# A helical minibinder against a Lentilactobacillus SRPBCC protein

## The starting interface

The starting design was a 76-residue minibinder with three helices, set against an SRPBCC family protein from Lentilactobacillus. All structures and binding effects described here were computed, and none was measured.

Target sequence: MNDKLFTNSVTINAKAAAARQILTNPSQLLKWVPEINAVDQSRDSFTITRSQEALNQVEVIIVELTDSTIIYHSRQGRLNYDLVFTLLESDNHLQIQEELIIDDSETKLPLKLLAPISKHALNVNLINLGRLIEGITMV

Starting binder: MDEEEFSEESEERLEEIEYLLIEFFELLYGDDLTEENYDIIEIILKRTANDKDLREEMLEVLREQIKELKAERERQ

This is the structural model for those sequences.
């Protein structure tokens, strides 16, 4: 059973197209996720290498696109997860919602303990993402 | 935040978290913790070292979870 563990959100002055351009290319993670050391693409999959203090030091991401969402499906790390970005455009503002979804039946890791850590870390990265997207929009 | 990270009070909090993490993992996984268990404990400790609010949240979660696991064992 897949359970939504938490949701983060940021509102920025940007267009959804700019956000989509960044989010559909996981190689851009190097620009907004400080702990990521390398992104190696092979066809449609992206191998992400993180620092030693990360829960998933290595993982493989495949991107799924819908009309208003971008989904990162992460596998082959300590913790498999789906990270769902929803883009909600209104007037001159863009809300980016970030949901972390984990199948708690697939892991023995203590998710209740790891959730607050993950939520804080992902929120910091989401703020960095917002700044990156706004920087491109302003130019 | 850097000053709080190096204080003696912050160090005492991290030592408390480490103790509770070991107790929690032993309750959950058994007395002979693996190297992977300790790697995860170390990751949690490093993350809580950088964030005072996260440290306090982790203490609350750990205490509640340990209490629940102990209560469940006593009912069996």
């Amino acid at each position: 059973m897949n359970d939504k563990l938490f949701t983060n959100s940021v509102t920025i002055n940007a267009k959804a197209a700019a956000a989509r351009q960044i989010l559909t290319n996981p190689s851009q993670l190097l620009k907004w996720v400080p702990e990521i050391n390398a992104v190696d693409q092979s066809r449609d999959s992206f191998t992400i290498t993180r620092s030693q203090e990360a829960l998933n030091q290595v993982e493989v991401i495949i991107v799924e696109l819908t009309d208003s969402t971008i989904i990162y499906h992460s596998r082959q790390g300590r913790l498999n997860y789906d990270l769902v970005f929803t883009l909600l455009e209104s007037d001159n503002h863009l809300q980016i919602q970030e949901e972390l979804i984990i199948d708690d039946s697939e892991t023995k890791l203590p998710l209740k303990l790891l959730a607050p850590i993950s939520k804080h870390a992902l929120n910091v990265n989401l703020i960095n993402l917002g700044r990156l997207i706004e920087g491109i929009t302003m130019v | 935040m850097d000053e709080e990270e190096f204080s003696e009070e912050s160090e005492e909090r991290l030592e408390e978290i480490e103790y509770l993490l070991i107790e929690f993992f032993e309750l959950l996984y058994g007395d002979d913790l693996t190297e992977e268990n300790y790697d995860i404990i170390e990751i949690i400790l490093k993350r809580t070292a950088n964030d005072k609010d996260l440290r306090e949240e982790m203490l609350e979660v750990l205490r509640e979870q340990i209490k629940e696991l102990k209560a469940e064992r006593e009912r069996q």

The binder's second and third helices lay against a largely hydrophobic helical patch formed by target Leu113, Leu114, Pro116 and Ile117. Its first helix met the neighboring target loop, with Phe24 and Phe25 against Pro110 and Tyr29 hydrogen-bonded to the backbone of Lys108. The second helix also reached target Glu53 and Arg78, the latter through a salt bridge from Glu36.

Each variant was made from the best design so far, the incumbent, and compared with it. Edits came in groups, so explanations for individual residues are inferences.

## The helical patch and its flanking loops

D51N/V61I improved predicted binding. In a binder loop, Asp51 had only grazed target His120, whereas Asn51 hydrogen-bonded to it. On the third helix, Ile61 kept the valine's contact with target Leu113 and, being one carbon larger, also reached Pro116. Either gain could have helped, and both edits entered the incumbent.

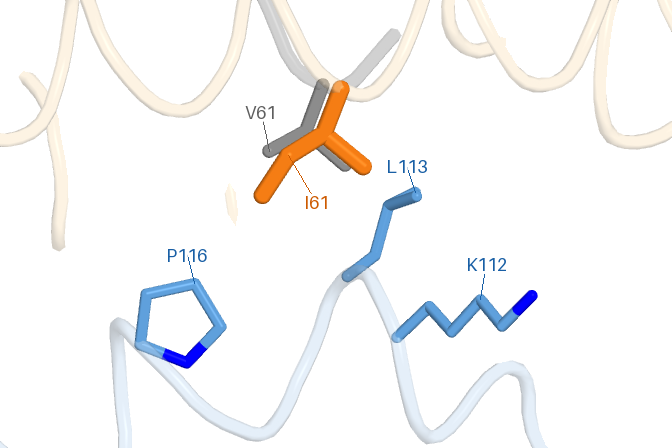
V61I beside target Lys112, Leu113 and Pro116, with the old side chain gray, the new one orange and target residues blue. In every panel, a dashed line is a polar contact in that particular model; the text goes by what most predictions agree on, which may be fewer bonds.

F25V/I43R/N51S was a far poorer predicted binder. Val25 lost the phenylalanine's contact with target Pro110, and Ser51 lost the hydrogen bond to His120. Ile43 had rested on target Leu55; Arg43 instead hydrogen-bonded to the backbone of Gln52 and Ala54, but brought its positive charge close to Arg78. Lost packing and repulsion may have outweighed the new bonds.

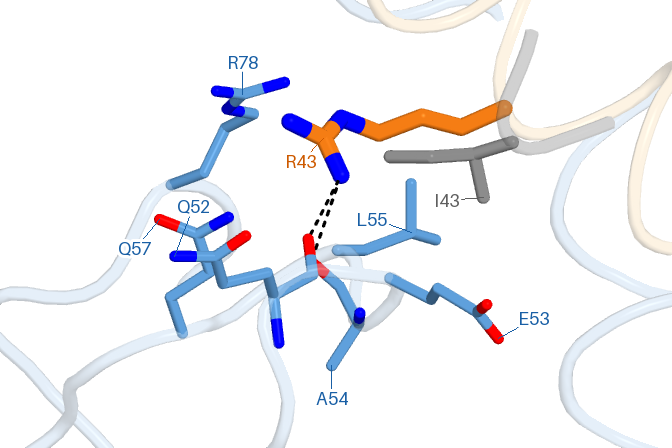
I43R among target Gln52, Glu53, Ala54, Leu55 and Arg78.

The calculation strongly disfavored I40E/L54W/E57M. Ile40 had packed against target Arg78 and Leu109, Leu54 against Pro116 and Ile117, and Glu57 against Pro116. The variant had no reliable binding pose, so its contacts could not be read. A charge at 40 or a bulky ring at 54 might have disrupted the fit.

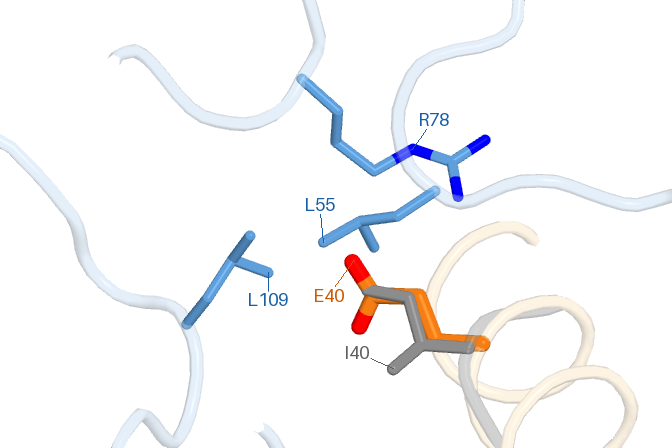
I40E near target Leu55, Arg78 and Leu109, with the variant laid onto the earlier design's pose.

With E42Y/I44F/E57K, predicted binding was reduced. Position 42 made no lasting contact before or after, and Lys57 still lay against target Pro116. Phe44 kept the isoleucine's contacts with target Leu113, Leu114 and Ile117 and added Leu55. The contacts did not explain the decline, though a rigid ring may have fitted this central position less well.

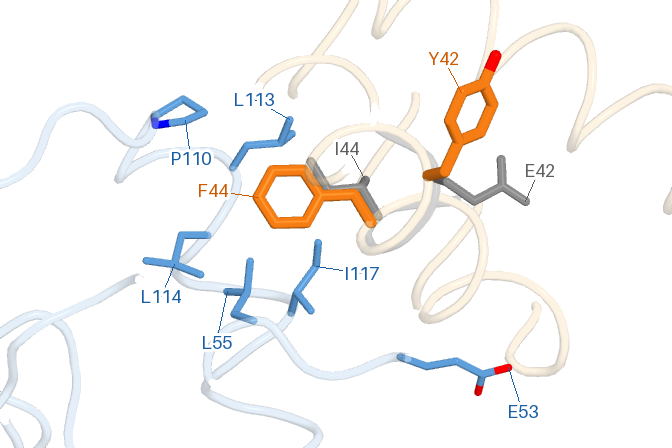
I44F and E42Y with target Glu53, Leu55, Pro110, Leu113, Leu114 and Ile117.

K46R/M58F/L62A was also a poorer predicted binder. Arg46 preserved the lysine's salt bridge to target Glu53, and Phe58 met Leu113 and Ile117 as methionine had. Ala62, however, hardly reached target Leu113, and binder Glu57 came away from Pro116. Thinner coverage of the hydrophobic patch was a plausible cause.

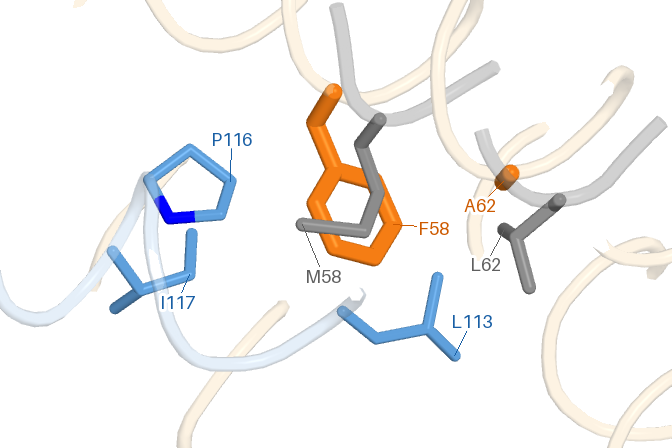
M58F and L62A against target Leu113, Pro116 and Ile117.

Predicted binding fell sharply with L28E/E57L/M58A. Glu28 lost a marginal contact with target Pro110, while Leu57 stayed on Pro116. Ala58 gave up target Leu113 and only brushed Ile117, probably leaving a gap. Despite new packing on Pro110 elsewhere, binder residues 47, 51 and 54 lost contacts along the target helix.

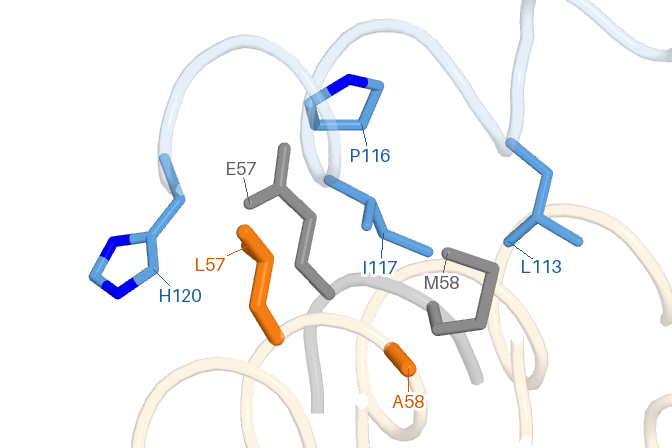
M58A and E57L beside target Leu113, Pro116, Ile117 and His120.

K46I/L62F was strongly disfavored by the calculation. Ile46 still touched target Glu53 but could not form the lysine's salt bridge. Phe62 packed on target Leu113, as leucine had. The lost charge pair or the bulkier ring may have mattered, but the contacts did not account well for so large a drop.

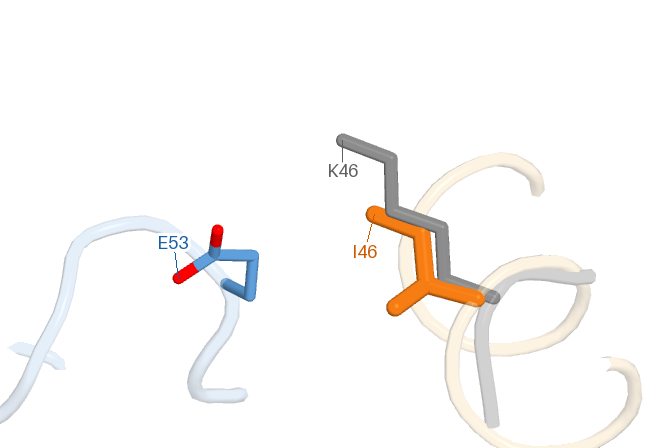
K46I next to target Glu53.

F25K/R47Y/M58Y greatly reduced predicted binding. Lys25 left target Pro110, while Tyr47 kept the arginine's contact with Ile117. Tyr58 added packing on target Pro116 and a hydrogen bond to the Leu113 backbone, but binder Ile44 lost Leu114 and the contacts around Arg78 rearranged. The larger ring may have shifted the binder, and position 25 had again lost its nonpolar partner.

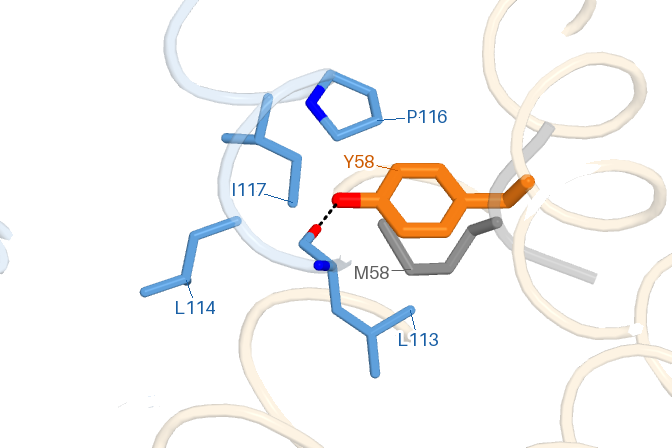
M58Y with target Leu113, Leu114, Pro116 and Ile117.

L28M/E36Y/R47I made a much poorer predicted binder. Met28 lost the faint contact with target Pro110, and Ile47 remained on Ile117. Tyr36 packed on target Arg78 and Leu109 in place of the glutamate's salt bridge. Removing an acid beside that arginine could have contributed.

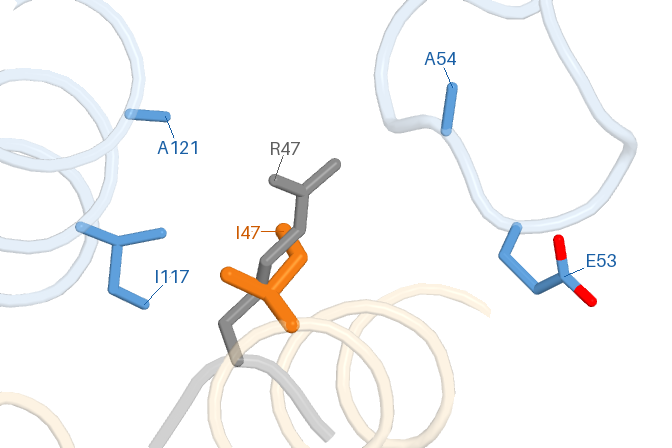
R47I near target Glu53, Ala54, Ile117 and Ala121.

The calculation disfavored L21M/Y29L/E42D. Met21 made fuller contact with target Leu113 than leucine had, and Asp42 remained out of contact. Leu29, lacking a hydroxyl, lost the hydrogen bond to the target Lys108 backbone. Binder Glu36 and Ile40 also disengaged from target Arg78, with Ile40 gaining Pro110, so no single loss could be blamed.

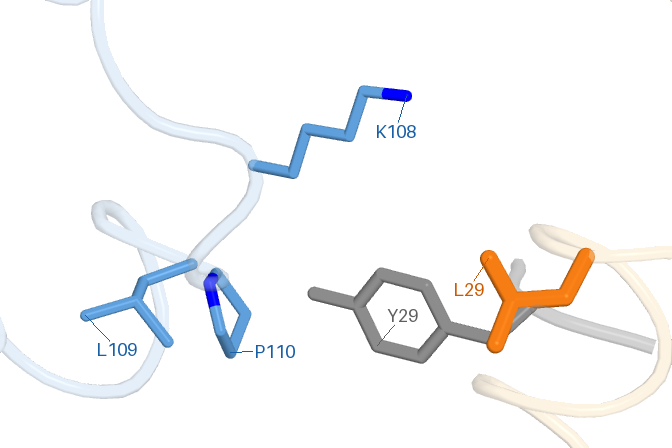
Y29L beside target Lys108, Leu109 and Pro110.

## Around target Leu113 and Lys112

D2P/M58I/Q65E was a better predicted binder. Position 2 stayed clear of the target. Ile58 held the methionine's contacts with target Leu113 and Ile117, using a less flexible side chain that may cost less to fix in place. Gln65 had by then only skimmed target Lys112, whereas Glu65 formed a salt bridge with it. All three edits were carried forward.

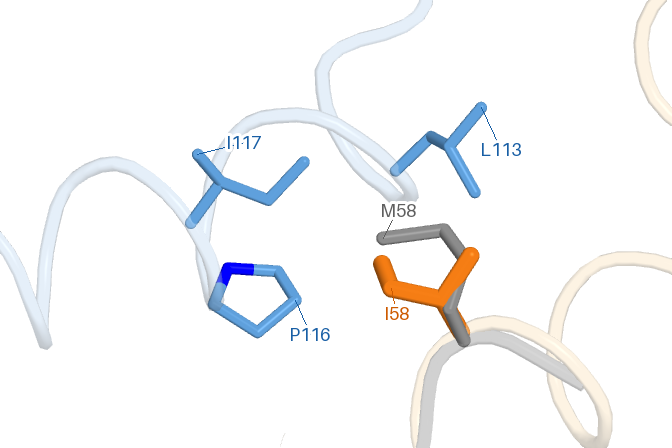
M58I against target Leu113, Pro116 and Ile117.

F24Y/K46Y/R47G improved predicted binding. Tyr24 kept target Leu113 but lost Pro110, Tyr46 packed on Glu53 without a salt bridge, and Gly47 scarcely touched Ile117. The gains appeared elsewhere: binder Asp39 paired with target Arg78, Ile40 met Pro110, and Thr48 met Ile117. Removing the side chain at 47 may have let the second helix settle differently. This variant became the incumbent, showing that the Glu53 salt bridge was not essential.

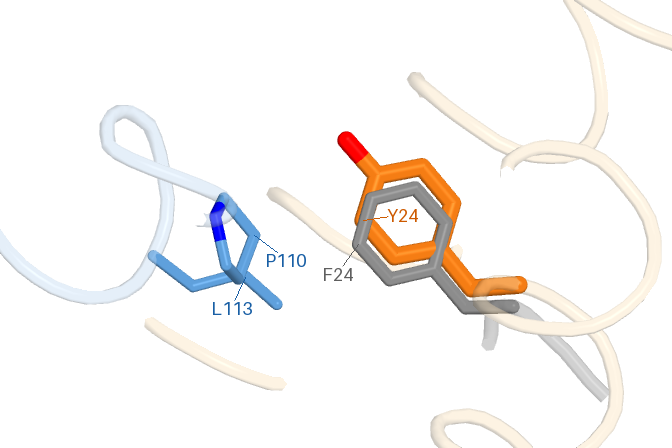
F24Y beside target Pro110 and Leu113.

I43L/E65K was disfavored by the calculation. Leu43 added target Glu53 and Ala54 to the isoleucine's contact with Leu55, while binder Glu36 lost its bridge to Arg78. Lys65 still touched target Lys112, but an attractive pair had become two positive charges, a likely contributor.

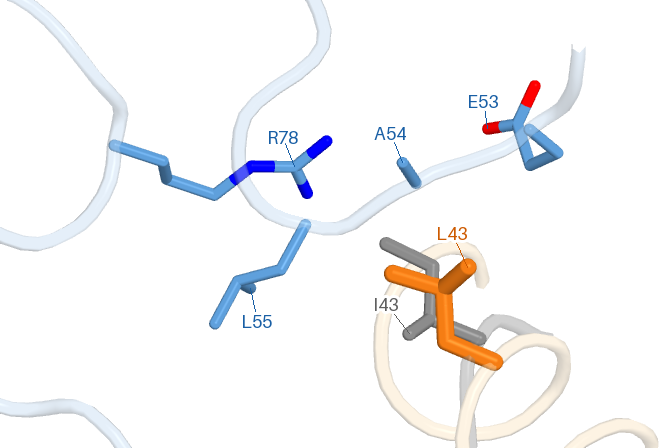
I43L among target Glu53, Ala54, Leu55 and Arg78.

## The Lys108 loop, Arg78 and the neighboring helix

E3F/Y29N/D32P left predicted binding essentially unchanged, and the incumbent stayed. Binder positions 3 and 32 had no lasting target contact in either form. Asn29 lost the hydrogen bond to target Lys108, and the Glu36 bridge to Arg78 also went, while binder Tyr24 gained Pro110 and Ile61 gained Lys112. Both lost bonds seemed dispensable here, or were compensated.

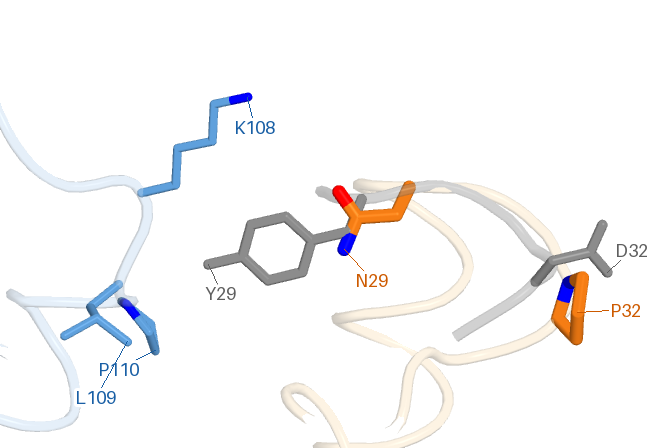
Y29N and D32P near target Lys108, Leu109 and Pro110.

Predicted binding was reduced by E36K/E57D/I61K. Lys36 abandoned target Arg78, as might be expected of a like charge, and the shorter Asp57 barely reached Pro116. Lys61 lay on target Pro116 rather than Leu113, trading the isoleucine's nonpolar contact for a charge near the hydrophobic patch.

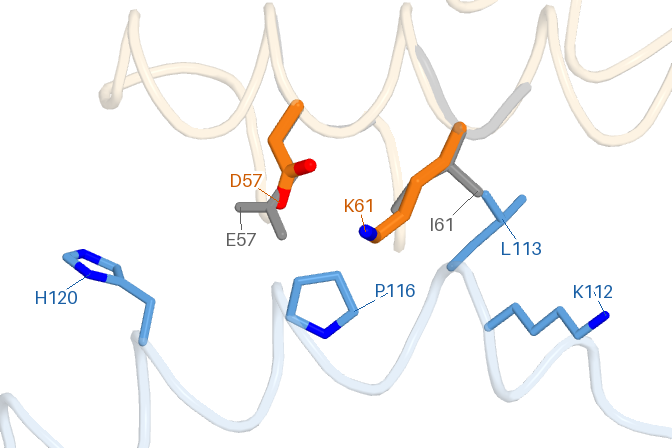
I61K and E57D with target Lys112, Leu113, Pro116 and His120.

E36M/I61F was a far poorer predicted binder. Met36 touched target Arg78 but offered no charge to pair with it. Phe61 kept target Leu113 and added Lys112, yet binder Glu57 lost Pro116 and Glu65 lost Lys112 entirely. The ring may have displaced these neighbors, each a helical turn away.

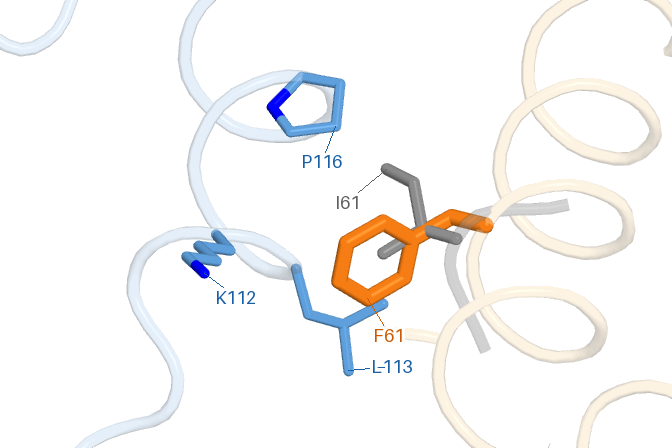
I61F against target Lys112, Leu113 and Pro116.

Y29A/I43M/L54K sharply reduced predicted binding. Ala29 lost the bond to target Lys108. Met43 kept target Leu55 and reached Arg78, which lost its bridges to binder Glu36 and Asp39. Lys54 retained target Pro116 and His120 but not Ile117. Since asparagine had been tolerated at 29, the edits at 43 and 54 were the likelier causes.

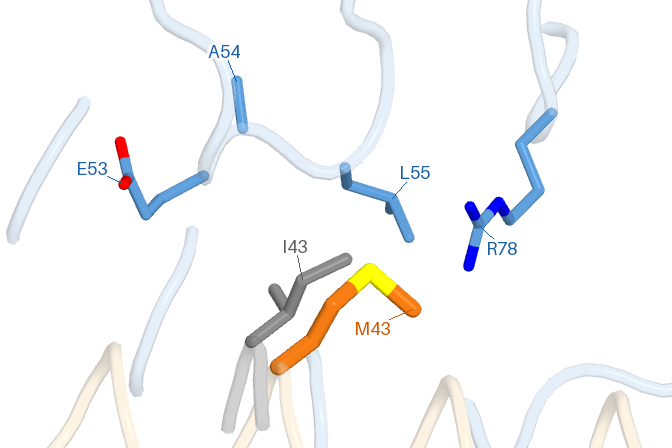
I43M with target Glu53, Ala54, Leu55 and Arg78.

With Y29D/T48V, predicted binding was about the same, and neither edit was kept. Val48 packed on target Ile117 like the similarly shaped threonine. Asp29 lost the bond to target Lys108, binder Glu36 lost its bridge to Arg78, and Tyr24 gained Pro110. Once more, the tyrosine's hydrogen bond appeared optional.

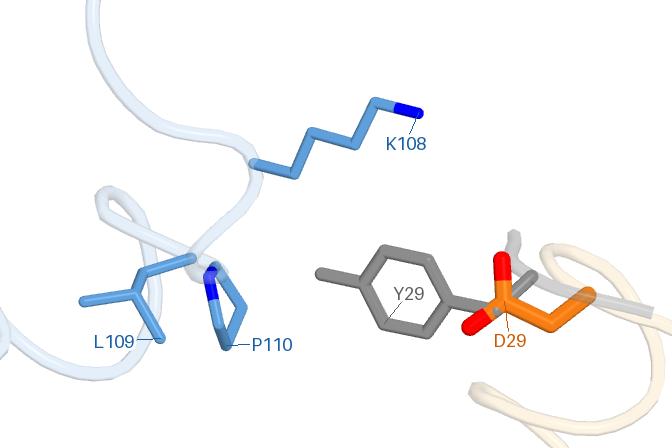
Y29D beside target Lys108, Leu109 and Pro110.

## The resulting interface

The best design overall carried D2P/F24Y/K46Y/R47G/D51N/M58I/V61I/Q65E. It was a far better predicted binder than the start, and its interface was modelled with confidence, although the early Asn51 hydrogen bond was no longer among its contacts.

Final binder: MPEEEFSEESEERLEEIEYLLIEYFELLYGDDLTEENYDIIEIILYGTANNKDLREEILEILREEIKELKAERERQ

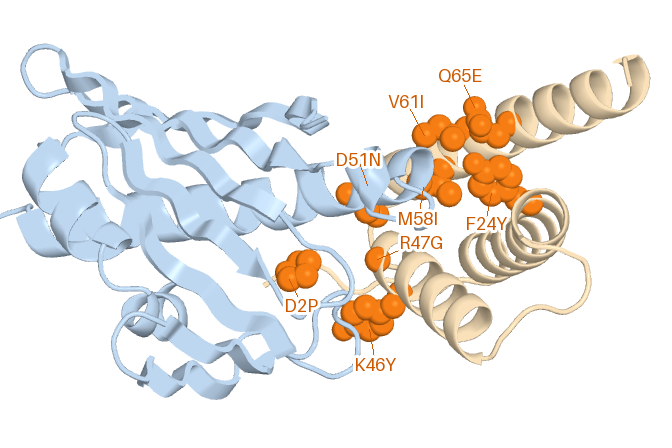
The final complex, with the target pale blue, the binder pale orange and side chains that differ from the start as orange spheres.

The predictions favored, above all, medium-sized aliphatic side chains over target Leu113, Leu114, Pro116 and Ile117: binder Ile44, Leu54, Ile58, Ile61 and Leu62. Every variant that put an aromatic ring, alanine or lysine at one of these positions was disfavored, though always alongside other edits. Around this core, they favored Phe25 and Ile40 on target Pro110, Ile43 on Leu55, and Glu57 reaching Pro116. Glycine at 47 and tyrosines at 24 and 46 were favored as a set, and threonine or valine served at 48.

At the rim, the predictions favored acids facing the target's positive charges: Glu65 at Lys112, and Glu36 and Asp39 at Arg78. The Glu36 bridge could lapse without a predicted cost, yet every variant replacing that residue fared worse. Position 29 tolerated asparagine or aspartate. The changes to avoid, by these predictions, were positive charges near target Arg78 or Lys112, loss of the ring at 25, and core side chains much larger or smaller than leucine, even when a larger one touched more of the target.